User: The target is a bacterial four helix bundle protein.

Target sequence: MQNLRNDLSERLLEFAANTIKLGARLGRTAAGRHVAGQLMRSGTSSGANYEEACGAESRPDFIHKLQIVLKEVKEPLYWLRLIQKASLIHPADQNLSALLQEATELANIVAKSIITARTPR

Starting binder sequence: DDDDDDDDFSVFADPKFRIIAKLFLKAIRKAYKQKGSGYFSNSSTRKTILSLLRMLKNFLDKYFASDDQ

Here is the predicted structure of the unmutated complex.
């Protein structure tokens, strides 16, 4: 079994947990509650879909499922940027900054994983 | 749409969501305290975390992904 799959699985689980923690800090306004829900939905969906990709039955199935994960992991990045731009959480908040960076890094890792899976070596 | 703001149900008010989210976060924190044993490598801990993740996803999908009416 590939150690890279376990490492990414762990990071996506931790990411999902952190979207829930950050989302729990939103909720004073309807806009905050909506953004929190979307952030948590997309963060948990990214992790859950990666676990389905780890159970893929073939290389083409694995690539297809990773493409879904890539699309989904970019969605939390959008909501995190919105939280920052709209100051729903203080823009200097270190937890917000860390999640923005992690979402970017995770998207890059998934994109590279797709390229690697398609490229014979 | 936006006219449902008064009826805009906060997922944080749902007691089932709150319990599942608390358990998920607790399981993640426990796994981190066991760093010497590796990355969620404990099979029971990993199974618990993945089960709670799936439950959270299903809850959130119902609130946000299935608003087709």
């Amino acid at each position: 079994m590939q150690n890279l799959r376990n490492d990414l699985s762990e990071r996506l689980l931790e990411f999902a947990a952190n979207t829930i923690k950050l989302g729990a800090r939103l909720g004073r306004t309807a806009a905050g509650r909506h953004v929190a829900g979307q952030l948590m939905r997309s963060g948990t969906s990214s992790g859950a879909n990666y676990e389905e990709a780890c159970g893929a039955e073939s290389r083409p199935d694995f690539i297809h499922k990773l493409q879904i994960v890539l699309k989904e992991v970019k969605e939390p990045l959008y909501w995190l940027r919105l939280i920052q731009k709209a100051s729903l959480i203080h823009p200097a908040d270190q937890n917000l900054s860390a999640l923005l960076q992690e979402a970017t890094e995770l998207a890059n890792i998934v994109a590279k994983s797709i390229i690697t899976a398609r490229t014979p070596r | 749409d936006d006219d449902d703001d008064d009826d805009d149900f906060s997922v944080f008010a749902d007691p089932k969501f709150r319990i599942i989210a608390k358990l998920f976060l607790k399981a993640i924190r426990k796994a981190y305290k066991q760093k010497g044993s590796g990355y969620f490598s404990n099979s029971s801990t990993r199974k618990t975390i993945l089960s709670l993740l799936r439950m959270l996803k299903n809850f959130l999908d119902k609130y946000f992904a299935s608003d087709d009416q």

Expert: All structures here are predicted, and every binding outcome is computed from their interfaces rather than measured.

User: What does Val11→Thr/Leu60→Glu do to the starting binder?

Expert: Predicted binding is far weaker, and the variant cannot be placed reliably on the target. In the starting design, loop residue Val11 grazes target Met40, while Leu60 in helix 2 rests against target Met40 and Arg41. Both edits make a nonpolar contact polar, a plausible cause, though their effects cannot be separated. The starting design remains the template.

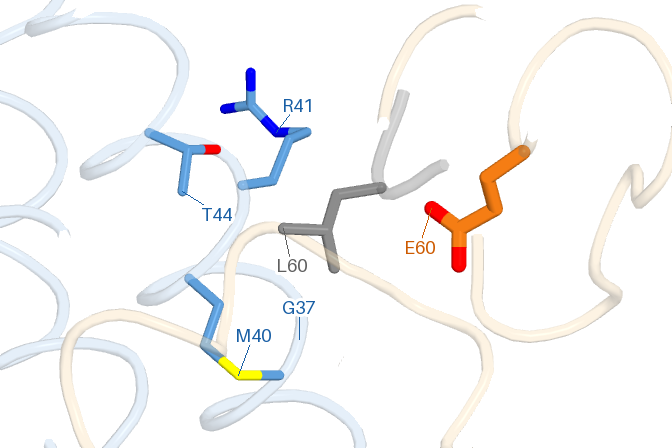
Leu60→Glu is laid onto the earlier pose near target Met40 and Arg41, with the old side chain gray, the new one orange and target residues blue. Dashes in these pictures mark polar contacts in a single prediction; only those that persist from model to model count as bonds in the text.

User: How about Arg46→Leu/Phe64→His, both in helix 2?

Expert: It ranks about level with the template, which stays. Leu46 gives up arginine's salt bridge to target Glu51 and only brushes target Leu13. His64 keeps the ring's contacts with target Gly37 and Gln38, adds Arg41 and hydrogen bonds to Gln38. Either both edits matter little or a gain offsets a loss.

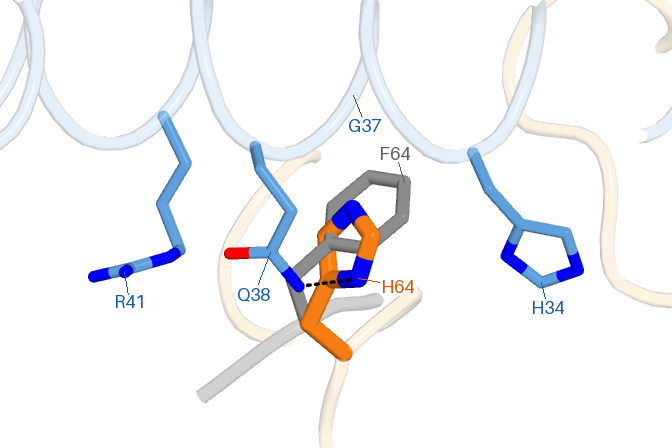
Phe64→His is shown with target Gly37, Gln38 and Arg41.

User: And Tyr32→Arg/Tyr39→Arg?

Expert: This pair is predicted to improve binding and becomes the template. In helix 1, Tyr32's hydrogen bond to target Glu14 turns into a salt bridge, although Arg32 also sits near the like charge of target Lys21. In the loop, Arg39 loses tyrosine's contact with target Glu10 and finds no lasting partner. Extra positive charge beside an acidic patch may explain the gain, but neither edit is tested alone.

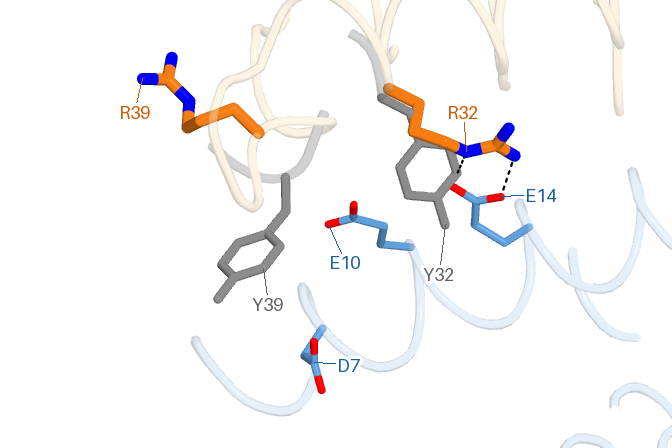
Tyr32→Arg/Tyr39→Arg appears beside target Asp7, Glu10 and Glu14.

User: What happens with Leu25→Lys/Lys57→Gln?

Expert: Predicted affinity is much lower, so the template stands. Leu25 in helix 1 lies against target Ala17, Ile20 and Lys21, whereas Lys25 holds no stable contact. In helix 2, Gln57 trades target Ser45 and Ala48 for Thr44. The whole binder shifts: its Phe12 leaves target Gly23 and Ala36, and its Phe17 moves from target Met40 to Ile20. A charge on the nonpolar face, close to a target lysine, is a likely cause.

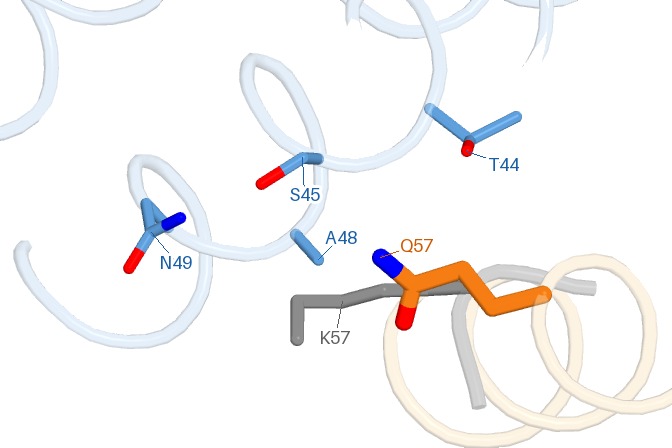
Lys57→Gln is shown with target Thr44, Ser45 and Ala48.

User: What about the loop edits Ser10→Ala/Phe40→Tyr?

Expert: Predicted binding is essentially unchanged, and neither is kept. Ala10 loses serine's faint contact with target Arg33. Tyr40 stays against target Glu10 and hydrogen bonds to it, but loses phenylalanine's contact with target Leu13, perhaps an even exchange.

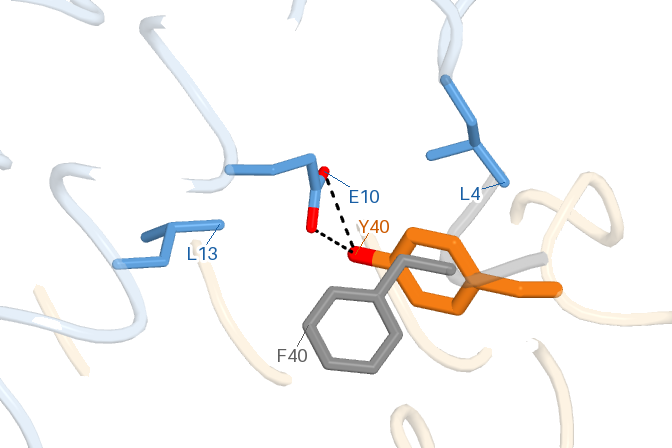
Phe40→Tyr is shown near target Glu10 and Leu13, with the old binder laid onto the new pose.

User: And Asp7→Glu/Val11→Ile, in the N-terminal loop?

Expert: The ranking hardly moves, and the template stays. Asp7 has no regular partner, while the longer Glu7 reaches target Arg33 to form a salt bridge. Ile11 skims target Met40, just as valine does. A salt bridge from a flexible acidic tail may be worth little, since water competes for both charges.

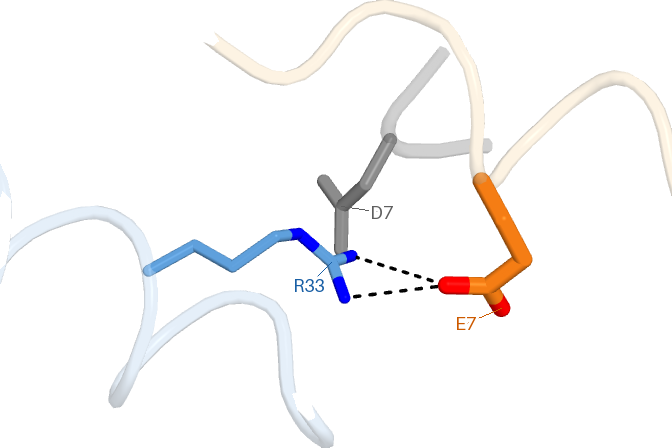
Asp7→Glu appears with target Arg33, the old binder laid onto the new pose.

User: How does Arg46→Pro/Leu60→Ile fare?

Expert: It is expected to be a far weaker binder and is set aside. Pro46 loses arginine's hydrogen bond to target Ser9 and salt bridge to Glu51, while Ile60 retains leucine's contacts with target Met40 and Arg41. The Leu46 variant loses that salt bridge without apparent cost, so proline may instead be distorting helix 2. Isoleucine's different branching could also contribute.

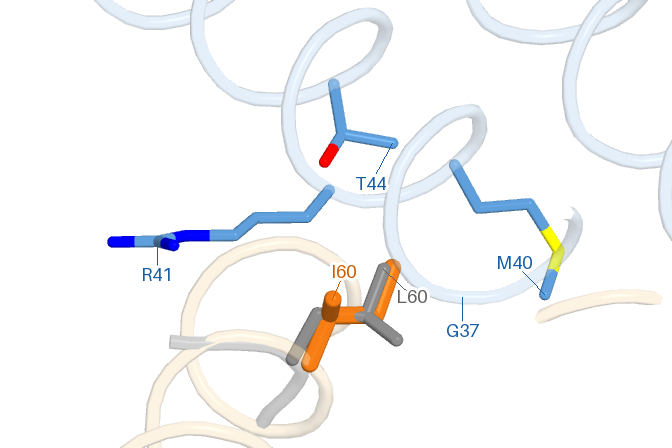
Leu60→Ile is shown with target Met40, Arg41 and Thr44.

User: What does Lys57→Val/Phe64→His give?

Expert: Predicted affinity is about the same, so the template is retained. Val57 moves from target Ser45 and Ala48 to Thr44. His64 keeps target Arg41, loses Gly37 and hydrogen bonds to Gln38. Because Gln57 makes the same switch to Thr44, this result points toward Lys25 as the main problem in that earlier variant, without proving it.

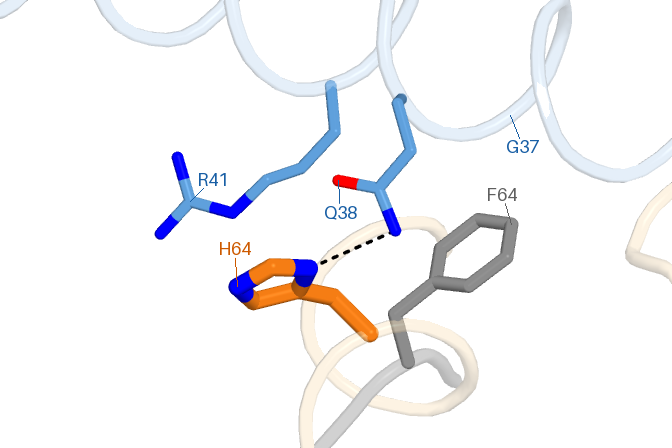
Phe64→His appears among target Gly37, Gln38 and Arg41.

User: And Arg32→Pro/Leu56→Asn?

Expert: These edits are predicted to impair binding severely, leaving no trustworthy placement, and both are dropped. Proline cannot form Arg32's salt bridge to target Glu14 and may disrupt helix 1. Leu56 in helix 2 only lightly meets target Ile20 and Thr44, but asparagine there is polar and a poor helix former. Either edit could undermine the binder's fold.

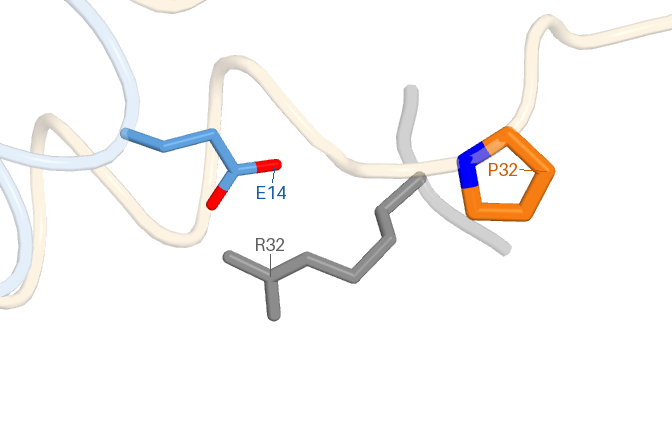
Arg32→Pro is laid onto the earlier pose beside target Glu14.

User: What about Ser10→Trp/Leu60→His?

Expert: The variant ranks far lower, and the template is unchanged. Trp10 grazes target Arg28 instead of Arg33, and His60 keeps target Arg41 but loses Met40. The binder's loop also rearranges, with Phe9 reaching target Ile20 and Ala24 as Phe12 leaves Gly23. Both the bulky tryptophan and the lost nonpolar contact at Met40 are plausible causes.

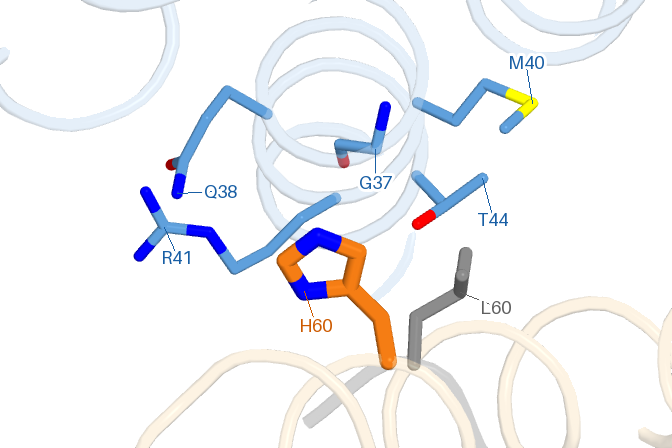
Leu60→His is shown with target Met40, Arg41 and Thr44.

User: How about Ser10→Asn/Leu50→Val?

Expert: Predicted binding is stronger, making this the new template. Asn10 settles against target Arg33, which serine only brushes, and binder Phe12 gains target Gly27. In helix 2, the smaller Val50 keeps target Glu51 but loses Leu13, while binder Leu25 loses target Ile20. A better seated loop may outweigh those losses, though the credit cannot be assigned to either edit.

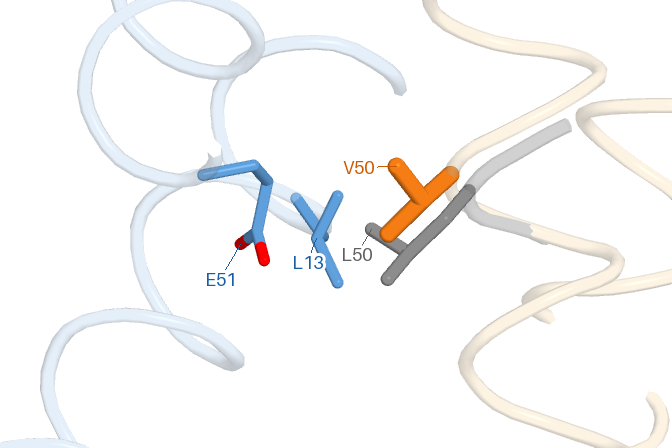
Leu50→Val appears with target Leu13 and Glu51.

User: What does Ser37→Gly/Phe64→Tyr do?

Expert: There is no appreciable change in predicted affinity, so it is not adopted. Position 37 in helix 1 stays clear of the target with either residue. Tyr64 preserves the contacts with target Gly37 and Arg41 and the backbone hydrogen bond to Gln38, and now also leans on Gln38. Binder Lys35 loses its salt bridge to target Glu10, with no evident net cost.

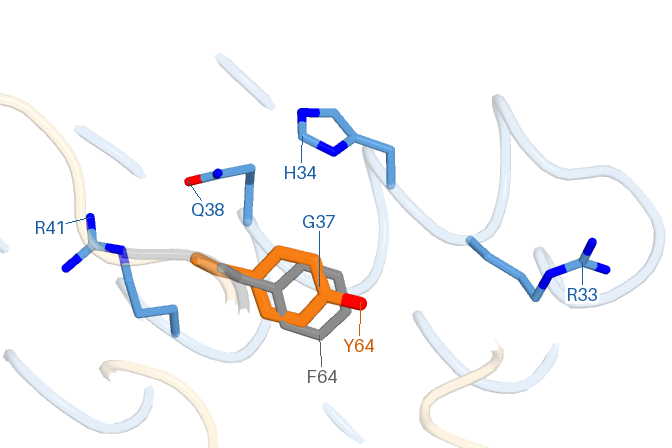
Phe64→Tyr is shown with target Gly37, Gln38 and Arg41.

User: And Leu56→Met/Leu60→Glu?

Expert: This is expected to be a weaker binder, and the template holds. Met56 meets target Ile20 and Thr44 more fully than leucine does, and binder Leu25 regains Ile20. Glu60 keeps target Arg41 and hydrogen bonds to Thr44, but abandons Met40. Binder Phe12 also loses target Gly23, Ala24 and Gly27. The new contacts apparently cannot replace the nonpolar ones lost around Met40.

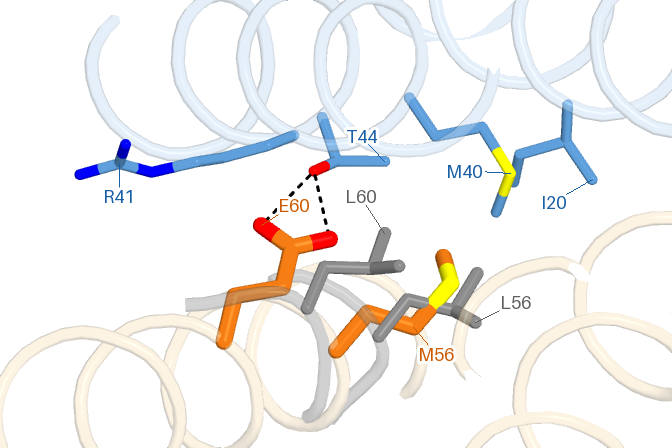
Leu56→Met/Leu60→Glu appears with target Ile20, Met40, Arg41 and Thr44.

User: What about Asp61→Val/Phe64→Tyr?

Expert: It ranks alongside the template, which stays. Val61 in helix 2 lies against target Arg41, which aspartate scarcely reaches. Tyr64 keeps target Gly37 and Arg41 but lacks the backbone hydrogen bond to Gln38. Binder Arg39 and Lys57 pick up target Glu10 and Thr44, respectively. These small exchanges seem to add up to little.

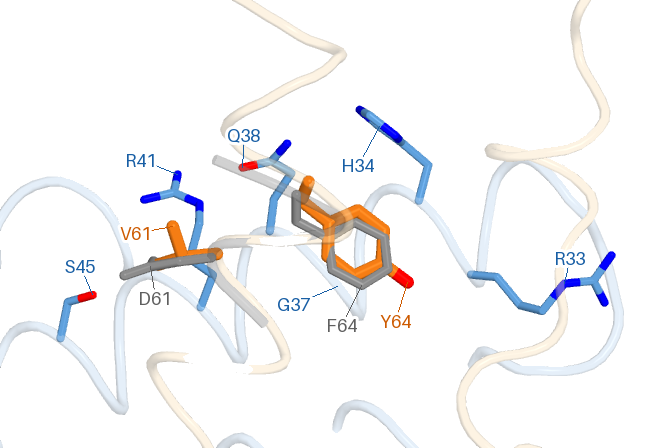
Asp61→Val/Phe64→Tyr is shown with target Gly37, Gln38 and Arg41.

User: How does Ile49→Trp/Leu60→Asp turn out?

Expert: Predicted affinity is far lower, with no dependable bound arrangement, so neither edit is carried forward. Ile49 in helix 2 sits against target Leu13, where tryptophan may be too large. Asp60 puts a short, charged side chain where leucine covers target Met40 and Arg41. Either could spoil the fit.

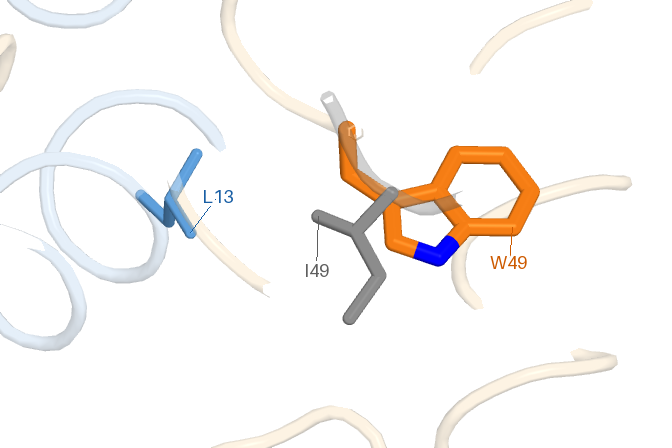
Ile49→Trp is laid onto the earlier pose next to target Leu13.

User: And Asp4→Glu/Lys35→Arg?

Expert: Predicted binding holds steady, and the template is kept. Position 4, in the acidic tail, has no consistent target contact either way. In helix 1, Arg35 forms a salt bridge with target Glu14 in place of lysine's with Glu10, and binder Phe40 gains a backbone hydrogen bond to Glu10. Either acidic partner seems to serve.

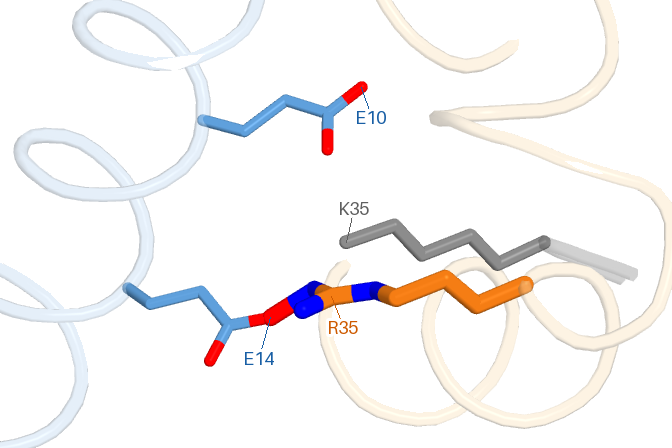
Lys35→Arg appears with target Glu10 and Glu14.

User: What does Ile28→Leu/Ile49→Val do?

Expert: It is expected to bind about as well as the template and does not replace it. Leu28 in helix 1 keeps target Leu13 while exchanging Ala17 for Glu14, and Val49 still reaches Leu13. Both remain aliphatic and keep that target leucine covered, which probably explains the tolerance.

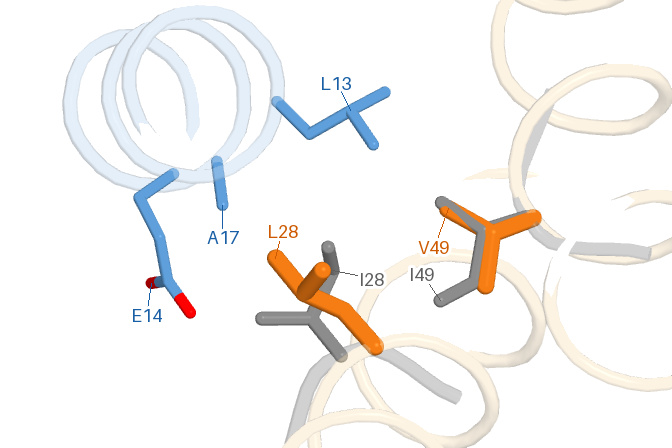
Ile28→Leu/Ile49→Val is shown with target Leu13, Glu14 and Ala17.

User: And Lys47→Ala/Phe64→Tyr?

Expert: The ranking is much the same, leaving the template in place. Neither lysine nor alanine at position 47 in helix 2 engages the target. Tyr64 reproduces phenylalanine's contacts with target Gly37 and Arg41 and the backbone hydrogen bond to Gln38, so its hydroxyl appears to add little. Binder Arg39 also gains target Glu10.

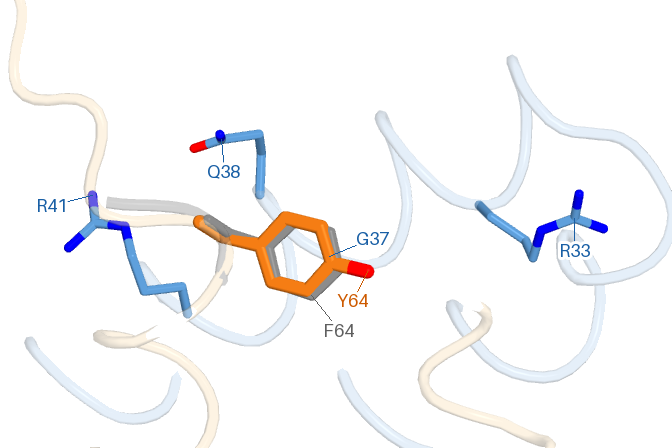
Phe64→Tyr appears with target Gly37, Gln38 and Arg41.

User: Which design is best overall?

Expert: The design carrying Ser10→Asn/Tyr32→Arg/Tyr39→Arg/Leu50→Val ranks far higher than the start, and its interface is predicted with confidence.

Final sequence: DDDDDDDDFNVFADPKFRIIAKLFLKAIRKARKQKGSGRFSNSSTRKTIVSLLRMLKNFLDKYFASDDQ

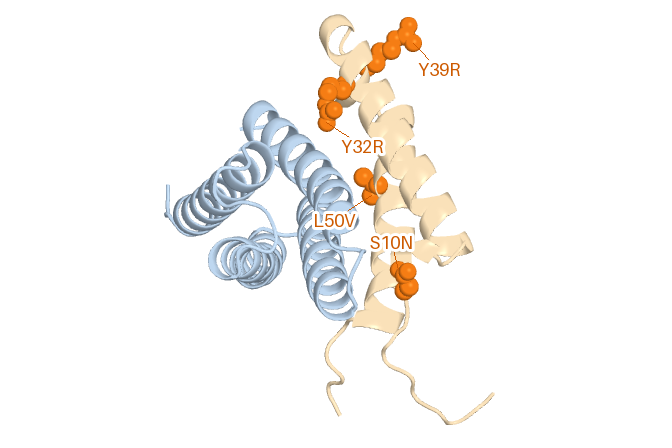
The final complex shows the target in pale blue, the binder in pale orange and the side chains that differ from the start as orange spheres.

User: What does this target want from a binder?

Expert: The predictions favor nonpolar cover along its helices, with charged partners at the edges. Binder Phe12, Phe17 and Leu60 gather around target Met40. Every variant replacing Leu60 ranks lower, even with isoleucine, although each carries a second edit. Binder Phe24 and Leu25 cover the patch around target Ala17, and Leu53 lies over target Thr44, Gly47 and Ala48. The three phenylalanines and Leu53 are never edited, so their importance is inferred from contacts alone. Binder positions 28 and 49 suit moderately sized aliphatic side chains against target Leu13.

At the edges, the predictions favor arginine at binder positions 32 and 39 together, with a basic residue at 35, near target Glu10 and Glu14. They also favor Asn10, against target Arg33, paired with Val50, against target Glu51. Binder position 64 accepts phenylalanine, tyrosine or histidine, and conservative edits in the acidic tail make little difference.

The changes to avoid, judging from paired edits, are charged or polar side chains at binder positions 25, 56 and 60, proline in either helix, and tryptophan at 10 or 49.